# An antibody Fv against ribosome hibernation promoting factor

The starting design is an antibody Fv that lies across the strands of its target, ribosome hibernation promoting factor from Betaproteobacteria, and reaches an adjoining loop.

Target sequence: MNLKINSRHVEVTPGMREHLEAGFAKIRKHFDHVIDASAFLIVDKAKEKDLRQTAEITIHLKGKELFAQAHHSDLYHAMDAVVDKLERQVVKHKEKIQDHHHEKHLD

Starting design: VH: QVQLQQSGGGLVQPGGSMKIFCAASGFTFSRFLMDWVRQSPEKGLEWVAEIKNKVQKYETYYAESVKGRFTITRDDSKSRMSLQMNSLRAEDTGIYYCSGFHNFDDYWGQGTTVTVSS VL: DIQLTQTPLSLPVSLGDQASISCRSSQSLLDNPEDANLHWYLQKPGQSPKLLIYKTTDLQSGVPDRFSGSGSGTDFTLKISSVEAEDLGVYFCSQTSGLLTFGGGTKLEIK

Here is the predicted structure of the unmutated complex.
């Protein structure tokens, strides 16, 4: 299952793709079944001093959506922040499930 | 079903003001970047303004031709966007479309006509 | 701003013909060569524009595979392998590498 990546006001480089895919791989290890996942990258093109880079990741599981977004002056830091937020959500979701049954975690 | 429903528009004299609206339904409006795009026989499709989502602090951007005269705003709690147009000129005449973009979703309203004429 | 120039302005065809529309940008759309944010829209009479192709080659959901896109850098092409009546209208290229801009349009019409 592949991470679909789209963007606005920024071109997605191979380095950006690899970085997002590595982050998604860390998150994906915690799921038995992922329906789909996508990433969305946005850059502010204002002439102001601060360019703000935004990253989003959406993961659809059966009956549930996990979603995080973050921005930073550096796009790679925004990507890392989104991955960190999603990892926290995944840990909470996994702990909730483990409290009620025993399940193998499959990727 | 997904819909961007536009309202407002009509005839206005040069130098006048007008506000046009775009109401969203059927999708998570607060995630979307929202734009106004106008169309005229002279210039074709012309981008007018964009307003970012909450994560990007609702930053606004304007085409040079409208900067200082037009104000784009949004209200995520009502799933609504608007464009305030002041100091209108004949060259602002056209069909105004609201447009929303997020991820792989690209939605357009039906258009509303603004005519600036004496 | 990135300017987009479309050719031709009008493209008369017979149904079943192949059609080809060009879009040239004033600046290269990629600092690297993988995915240009160059898109194609169709506007039918009395309707708003509808996205057909995004990121140069990718078909929007529900768009038939007789449509294809290609190009890189400054030169981009939309092709229709066999024109059908529902394909008639005005085609616009657009780009979102910088601030959104549109080409001048190409009217696809019956001879």
């Amino acid at each position: 299952m592949n991470l679909k990546i789209n963007s606005r006001h920024v071109e997605v480089t191979p380095g950006m793709r690899e970085h997002l895919e590595a982050g998604f791989a860390k998150i994906r290890k915690h799921f038995d079944h992922v329906i789909d996942a996508s990433a969305f990258l946005i850059v502010d093109k204002a002439k102001e001093k601060d360019l703000r880079q935004t990253a989003e990741i959406t993961i659809h599981l059966k009956g549930k959506e996990l979603f995080a977004q973050a921005h930073h002056s550096d796009l790679y830091h925004a990507m890392d922040a989104v991955v960190d937020k999603l990892e926290r959500q995944v840990v909470k979701h996994k702990e909730k499930i483990q409290d009620h049954h025993h399940e193998k975690h499959l990727d | 079903q997904v819909q961007l429903q536009q309202s407002g528009g009509g005839l206005v004299q040069p130098g006048g003001s007008m506000k046009i609206f775009c109401a969203a339904s059927g999708f998570t409006f607060s995630r979307f970047l929202m734009d106004w795009v106008r169309q005229s026989p002279e210039k074709g499709l012309e981008w007018v303004a964009e307003i970012k989502n909450k994560v990007q602090k609702y930053e606004t951007y304007y085409a040079e031709s409208v900067k200082g005269r037009f104000t784009i705003t949004r209200d995520d709690s009502k799933s609504r966007m608007s464009l305030q147009m002041n100091s209108l000129r004949a060259e602002d005449t056209g069909i105004y479309y609201c447009s929303g973009f997020h991820n792989f979703d690209d939605y357009w309203g039906q258009g509303t006509t603004v005519t600036v004429s004496s | 701003d990135i300017q987009l120039t479309q050719t031709p302005l009008s493209l008369p065809v017979s149904l079943g013909d192949q059609a080809s529309i060009s879009c040239r940008s004033s600046q290269s759309l990629l600092d690297n060569p993988e995915d240009a944010n160059l898109h194609w829209y169709l506007q039918k009479p009395g309707q708003s524009p509808k996205l057909l192709i995004y990121k140069t080659t990718d078909l929007q959901s529900g768009v038939p595979d007789r449509f294809s896109g290609s190009g890189s850098g400054t030169d981009f092409t939309l092709k229709i392998s066999s024109v059908e009546a529902e394909d008639l209208g005005v085609y616009f290229c657009s780009q979102t590498s910088g601030l959104l801009t549109f080409g001048g349009g190409t009217k696809l019409e019956i001879k």

Numbering is sequential along each chain and follows no antibody scheme. All structures and binding changes here are computational predictions, not measurements.

Heavy Asp35 and Glu50 form salt bridges with target Arg8. The heavy CDR-H3 loop covers target Lys4 to Asn6 and Phe40, while CDR-H2 reaches Thr54, Gln69 and His71. The light chain follows the target from Ile5 to Glu11 and also meets Arg17. Each trial is compared with the parent sequence, the best design up to that point.

## Around target Arg8 and its strand

Trial 1 combines heavy E50Q with light L99V, and predicted complex formation suffers a large loss. In the parent, heavy Glu50 pairs with target Arg8 and hydrogen-bonds to His9, which light Leu99 only grazes. The variant has no reliable pose. Glutamine keeps glutamate's shape without its charge, so the missing salt bridge is a reasonable suspect, though the mutations are not separated.

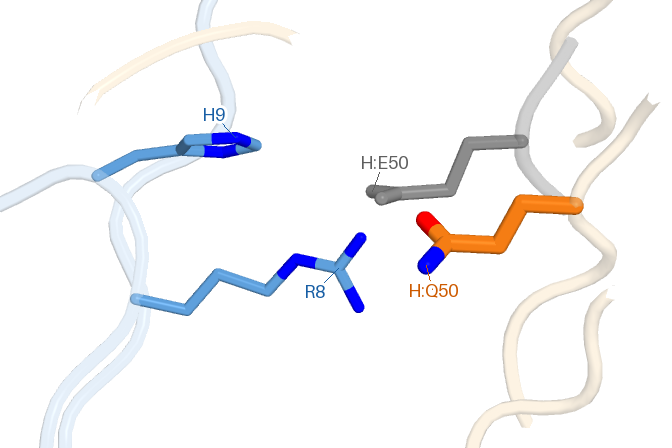
Heavy E50Q beside target Arg8 and His9, with the old side chain gray, the new one orange and target residues blue. The close-ups each come from a single predicted structure, whose polar contacts are dashed; the text counts only contacts that most of the models share.

Trial 2 makes heavy E50Y and light L100T, and predicted binding goes down. Again the complex cannot be placed with confidence. Tyrosine puts a bulky, neutral ring where a carboxylate met target Arg8. Light Leu100 has only marginal contact with Arg8 and His9 in the parent, but its replacement may contribute too.

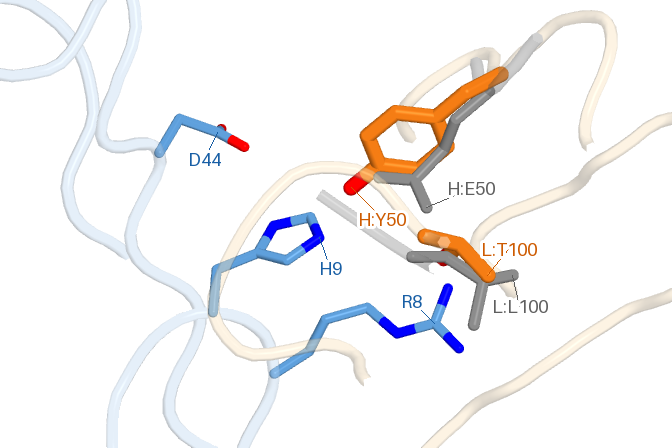
Heavy E50Y and light L100T with target Arg8, His9 and Asp44.

In trial 3, light K55Y leaves the modelled interface far less stable. Lys55 sits near the like charge of target Arg17, but it also donates a hydrogen bond to the backbone of Ile5. With no trustworthy pose for the variant, we can only infer that this bond, or the fit of a slender side chain, outweighs any relief from repulsion.

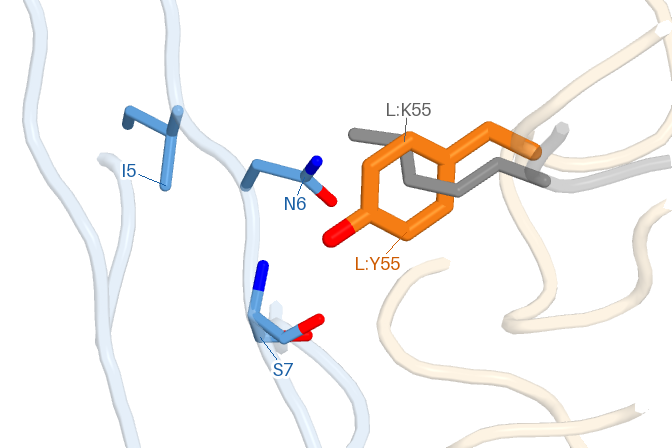
Light K55Y, laid onto the parent's pose, with target Ile5, Asn6 and Ser7.

Trial 4 brings together heavy D35W and E50D with light N37H and T96V, likely making a much looser binder. In the parent, both heavy residues pair with target Arg8. Light Asn37 hydrogen-bonds to target Ser7, Val10 and Glu11, and light Thr96 rests on Arg8 while bonding to His9 backbone to backbone. No dependable pose emerges. Removing one acid, shortening the other and reshaping their neighbors plausibly disrupts this polar network.

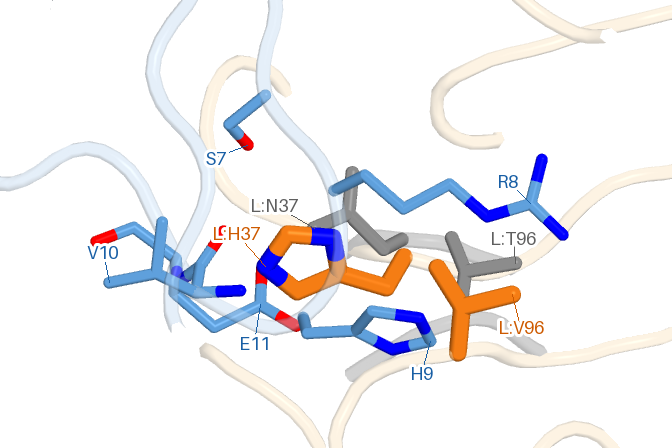
Light N37H and T96V, laid onto the parent's pose, with target Ser7 through Glu11.

## The target's Glu11 loop and the strands under CDR-H3

Trial 5 is light L30S, which brings a gain in predicted complex formation. Serine lies against target Glu11 just as leucine does, and heavy His102 picks up packing on target Glu56. A small polar residue may suit this charged loop better than a hydrophobic one, although the contacts do not clearly explain the gain. L30S joins the parent sequence.

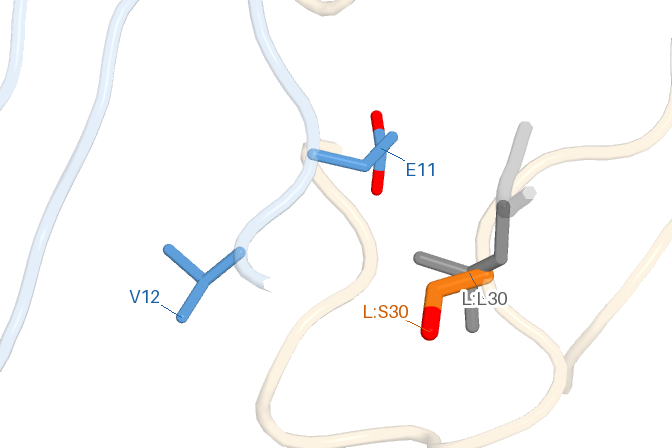
Light L30S near target Glu11 and Val12, with the old binder laid onto the new pose.

With heavy N103L in trial 6, predicted binding stays put. Leucine keeps the backbone hydrogen bond to target Asn6 and the contact with Phe40, but trades a hydrogen bond to Ser38 for packing against it. Light Asn37 also stops packing on target Glu11. The exchange appears roughly even, and the parent keeps Asn103.

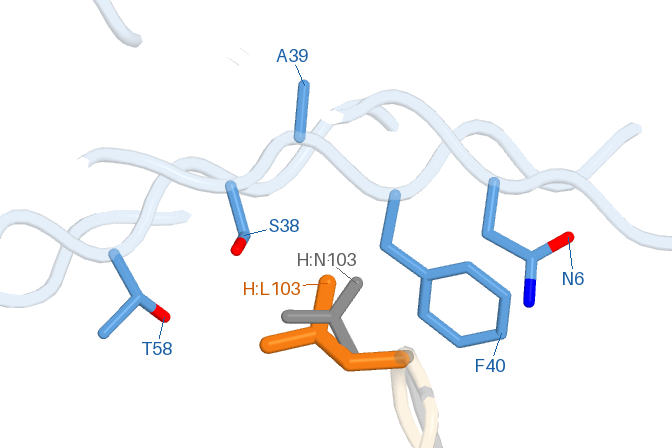
Heavy N103L with target Asn6, Ser38, Ala39, Phe40 and Thr58.

After heavy F104M in trial 7, the modelled interface is about as stable as before. Phenylalanine covers target Lys4 and Asn6, whereas methionine covers only Lys4. Light Tyr54 takes up packing on Asn6, and light Ser30 gains a backbone hydrogen bond to target Glu11. These adjustments may offset the missing ring. Phe104 stays.

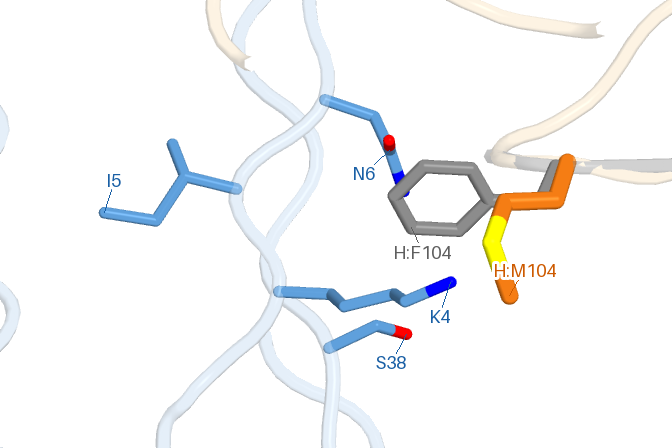
Heavy F104M with target Lys4, Ile5, Asn6 and Ser38.

Trial 8 combines heavy L33V with light L29I, Y54P and G98P, and likely gives a much looser binder. Heavy Leu33 sits against target Arg8 and Ile42 in the parent, while the light residues merely brush Glu11, Lys4 and His9, respectively. The variant's pose is uncertain. Proline restricts the backbone and removes its amide hydrogen, so distortion of the light chain is one possible cause.

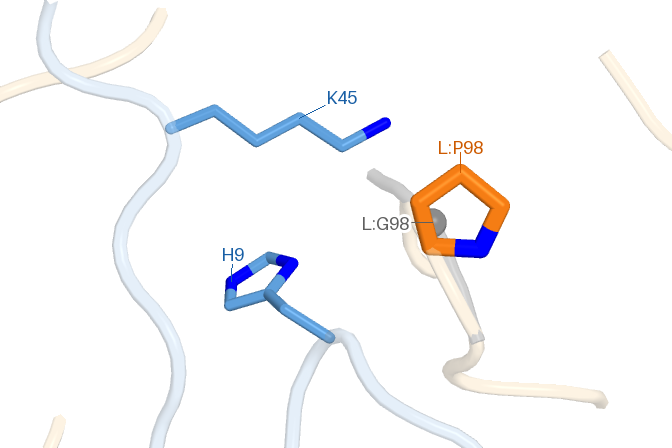
Light G98P with target His9 and Lys45.

## CDR-H2, CDR-H3 and the light-chain loops

Trial 9 pairs heavy V55I with light L29F, for a predicted gain in complex formation. Isoleucine keeps valine's contacts with target Gln69 and His71 and extends to Thr54 and Ala70. Phenylalanine settles against target Glu11, which leucine scarcely reaches, and light Ser30 gains a backbone bond there as light Asn37 loses its packing. Both larger side chains seem to fill available space, and both are carried forward.

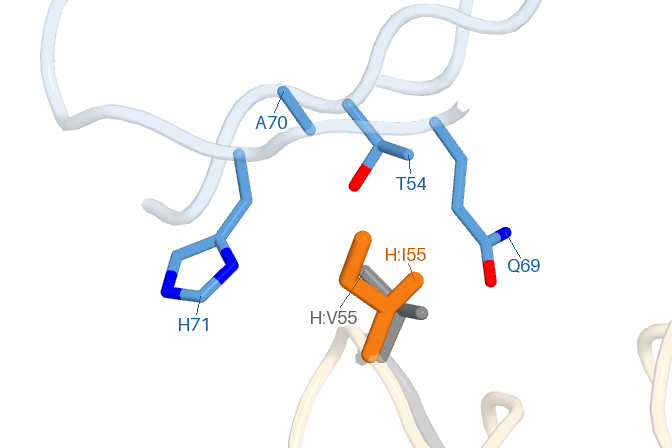
Heavy V55I with target Thr54, Gln69, Ala70 and His71.

Trial 10 makes heavy Q56S, N103Y and F104L with light L99N, and predicted binding falls. Ser56 keeps a hydrogen bond to target Thr54 but gives up glutamine's packing and its bond to the Arg52 backbone. Tyr103 spreads over the target's strands but loses the Ser38 hydrogen bond, and Leu104 abandons most of phenylalanine's contact. Light Asn99 gains a bond to target Lys45, while heavy Glu59 loses its salt bridge with Arg52. Together, the losses seem to outweigh the additions.

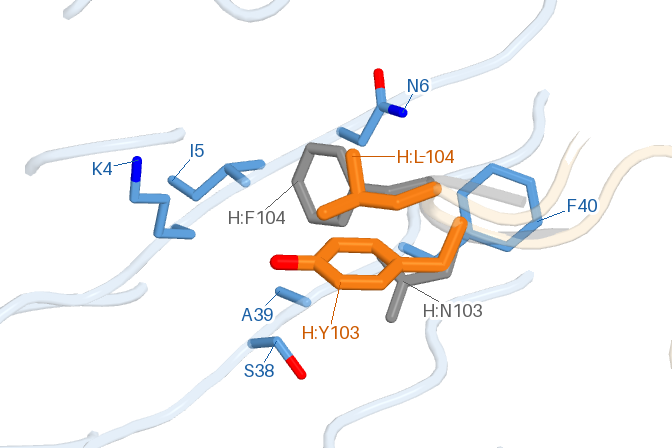
Heavy N103Y and F104L with target Lys4 to Asn6 and Ser38 to Phe40.

In trial 11, light F29V leaves the modelled interface less stable. Valine hardly reaches target Glu11, and light Ser97 also loses its packing there, although light Ser30 gains some. This single mutation suggests that the reach of the phenylalanine ring matters, and it makes a contribution from L29F in trial 9 more plausible.

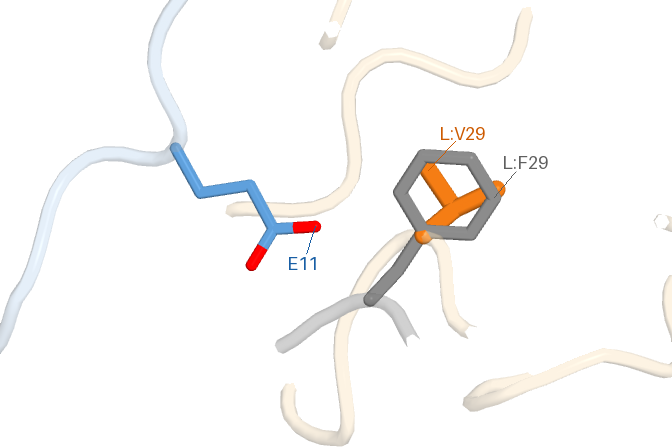
Light F29V beside target Glu11.

Trial 12 combines heavy Q56N and N103H with light Q60E and S97T, likely making a tighter binder. His103 keeps the hydrogen bonds to target Asn6 and Ser38, adds one to Glu56, and packs more broadly across the strands. Asn56 retains only the Thr54 bond, light Thr97 loosens its hold on target Glu11, and light Glu60 makes no lasting contact. Histidine, offering both a flat ring and polar nitrogens, is the most plausible contributor, but it is not tested alone. All four mutations enter the parent sequence.

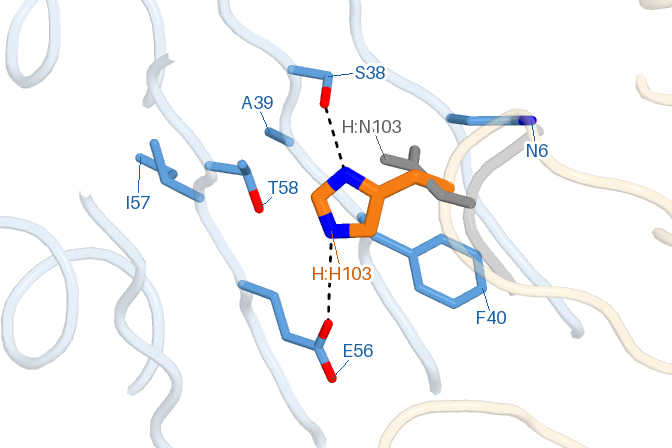
Heavy N103H with target Asn6, Ser38 to Phe40 and Glu56 to Thr58.

## The surface around target Arg8, Phe40 and Ile42

Trial 13, heavy F101L with light N32K, makes no real difference to predicted complex formation. Leucine still packs on target Phe40 but no longer on Arg8. Light Lys32 brings a positive charge near target Arg17, where asparagine has no stable contact. Both changes appear tolerated in this combination, and neither is kept.

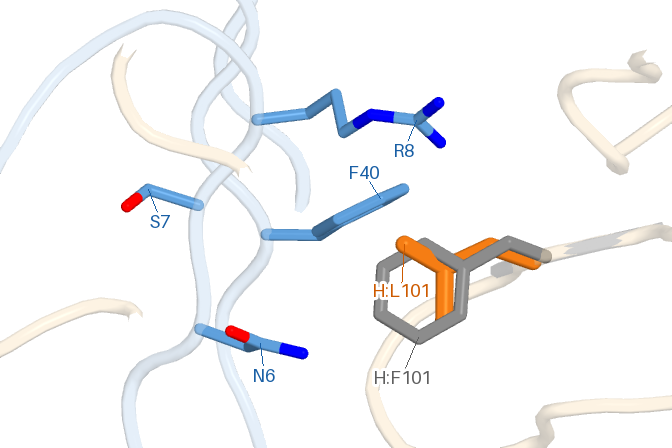
Heavy F101L with target Asn6, Ser7, Arg8 and Phe40.

With heavy L33G, D35S, N56A and F101Y in trial 14, predicted binding drops sharply. Gly33 loses leucine's packing on target Arg8, Phe40 and Ile42, Ser35 loses the Arg8 salt bridge, and Ala56 loses the Thr54 hydrogen bond. Heavy Glu50 also releases target His9. Tyr101 preserves phenylalanine's contacts, so the damage probably comes from the shortened side chains.

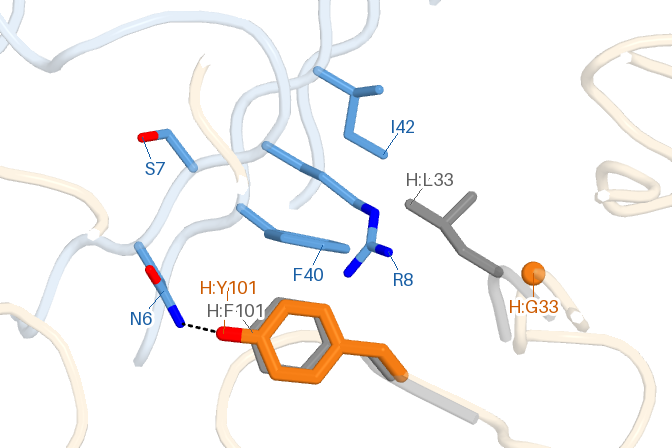
Heavy F101Y and L33G with target Asn6 to Arg8, Phe40 and Ile42.

After light L100P in trial 15, the modelled interface is about as stable as before. Leucine only skims target Arg8, and proline skims Arg8 and His9. Little direct contact is at stake, and the backbone apparently accepts proline here. The parent retains Leu100.

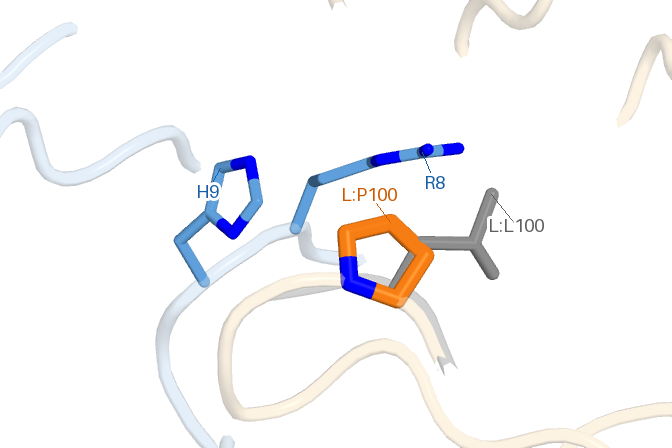
Light L100P with target Arg8 and His9.

Trial 16 makes heavy K52L and N53T, likely giving a tighter binder. Leu52 brushes target His9 and Ile42 but loses lysine's faint contact with Val43 and Asp44, and Thr53 gives up asparagine's slight contacts. Heavy Glu59 now packs on target Asp44, while heavy Leu33, Phe101 and His103 each lose some packing. These contacts do not account for the gain. Both mutations are kept.

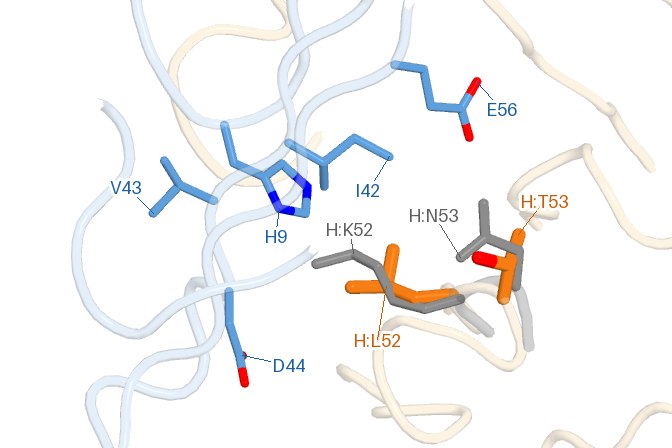
Heavy K52L and N53T with target His9, Ile42, Val43, Asp44 and Glu56.

## What the target wants from a binder

The best design comes from trial 16. It carries heavy K52L, N53T, V55I, Q56N and N103H with light L29F, L30S, Q60E and S97T. Its interface is modelled with confidence, and it is predicted to bind far better than the starting design.

Final design: VH: QVQLQQSGGGLVQPGGSMKIFCAASGFTFSRFLMDWVRQSPEKGLEWVAEILTKINKYETYYAESVKGRFTITRDDSKSRMSLQMNSLRAEDTGIYYCSGFHHFDDYWGQGTTVTVSS VL: DIQLTQTPLSLPVSLGDQASISCRSSQSFSDNPEDANLHWYLQKPGQSPKLLIYKTTDLESGVPDRFSGSGSGTDFTLKISSVEAEDLGVYFCSQTTGLLTFGGGTKLEIK

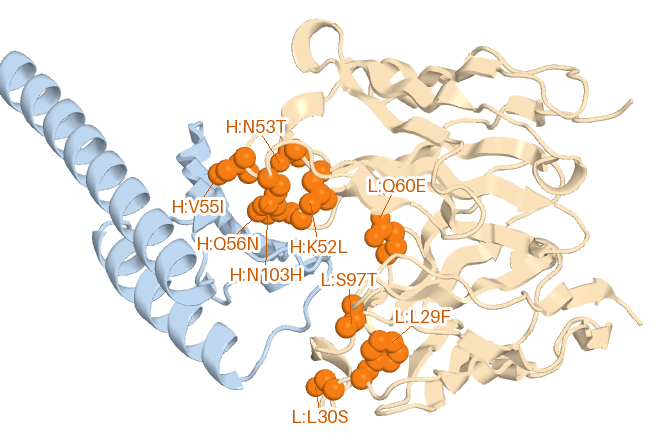
The whole final complex, with the target pale blue, the binder pale orange and side chains that differ from the start as orange spheres.

The predictions favor a conserved polar core. Target Arg8 is met by acids at heavy 35 and 50, with heavy Leu33 and light Thr96 packed against it. Light Lys55 and Asn37 supply hydrogen bonds along the target's Ile5 to Val10 stretch.

Around that core, they favor side chains that reach the surface: phenylalanine at light 29 against target Glu11, with a small serine beside it at light 30, and isoleucine at heavy 55 against target Thr54 and Gln69 to His71. On the strands around target Asn6 and Phe40, heavy 103 seems best served by a ring that also hydrogen-bonds, while heavy 101 and 104 accept more than one sizable hydrophobic residue.

The predictions argue against tyrosine at light 55 and valine at light 29. They also caution against replacing the acids that face target Arg8, shrinking heavy Leu33, or placing proline at light 54 and 98, though those changes appear only in combination with others.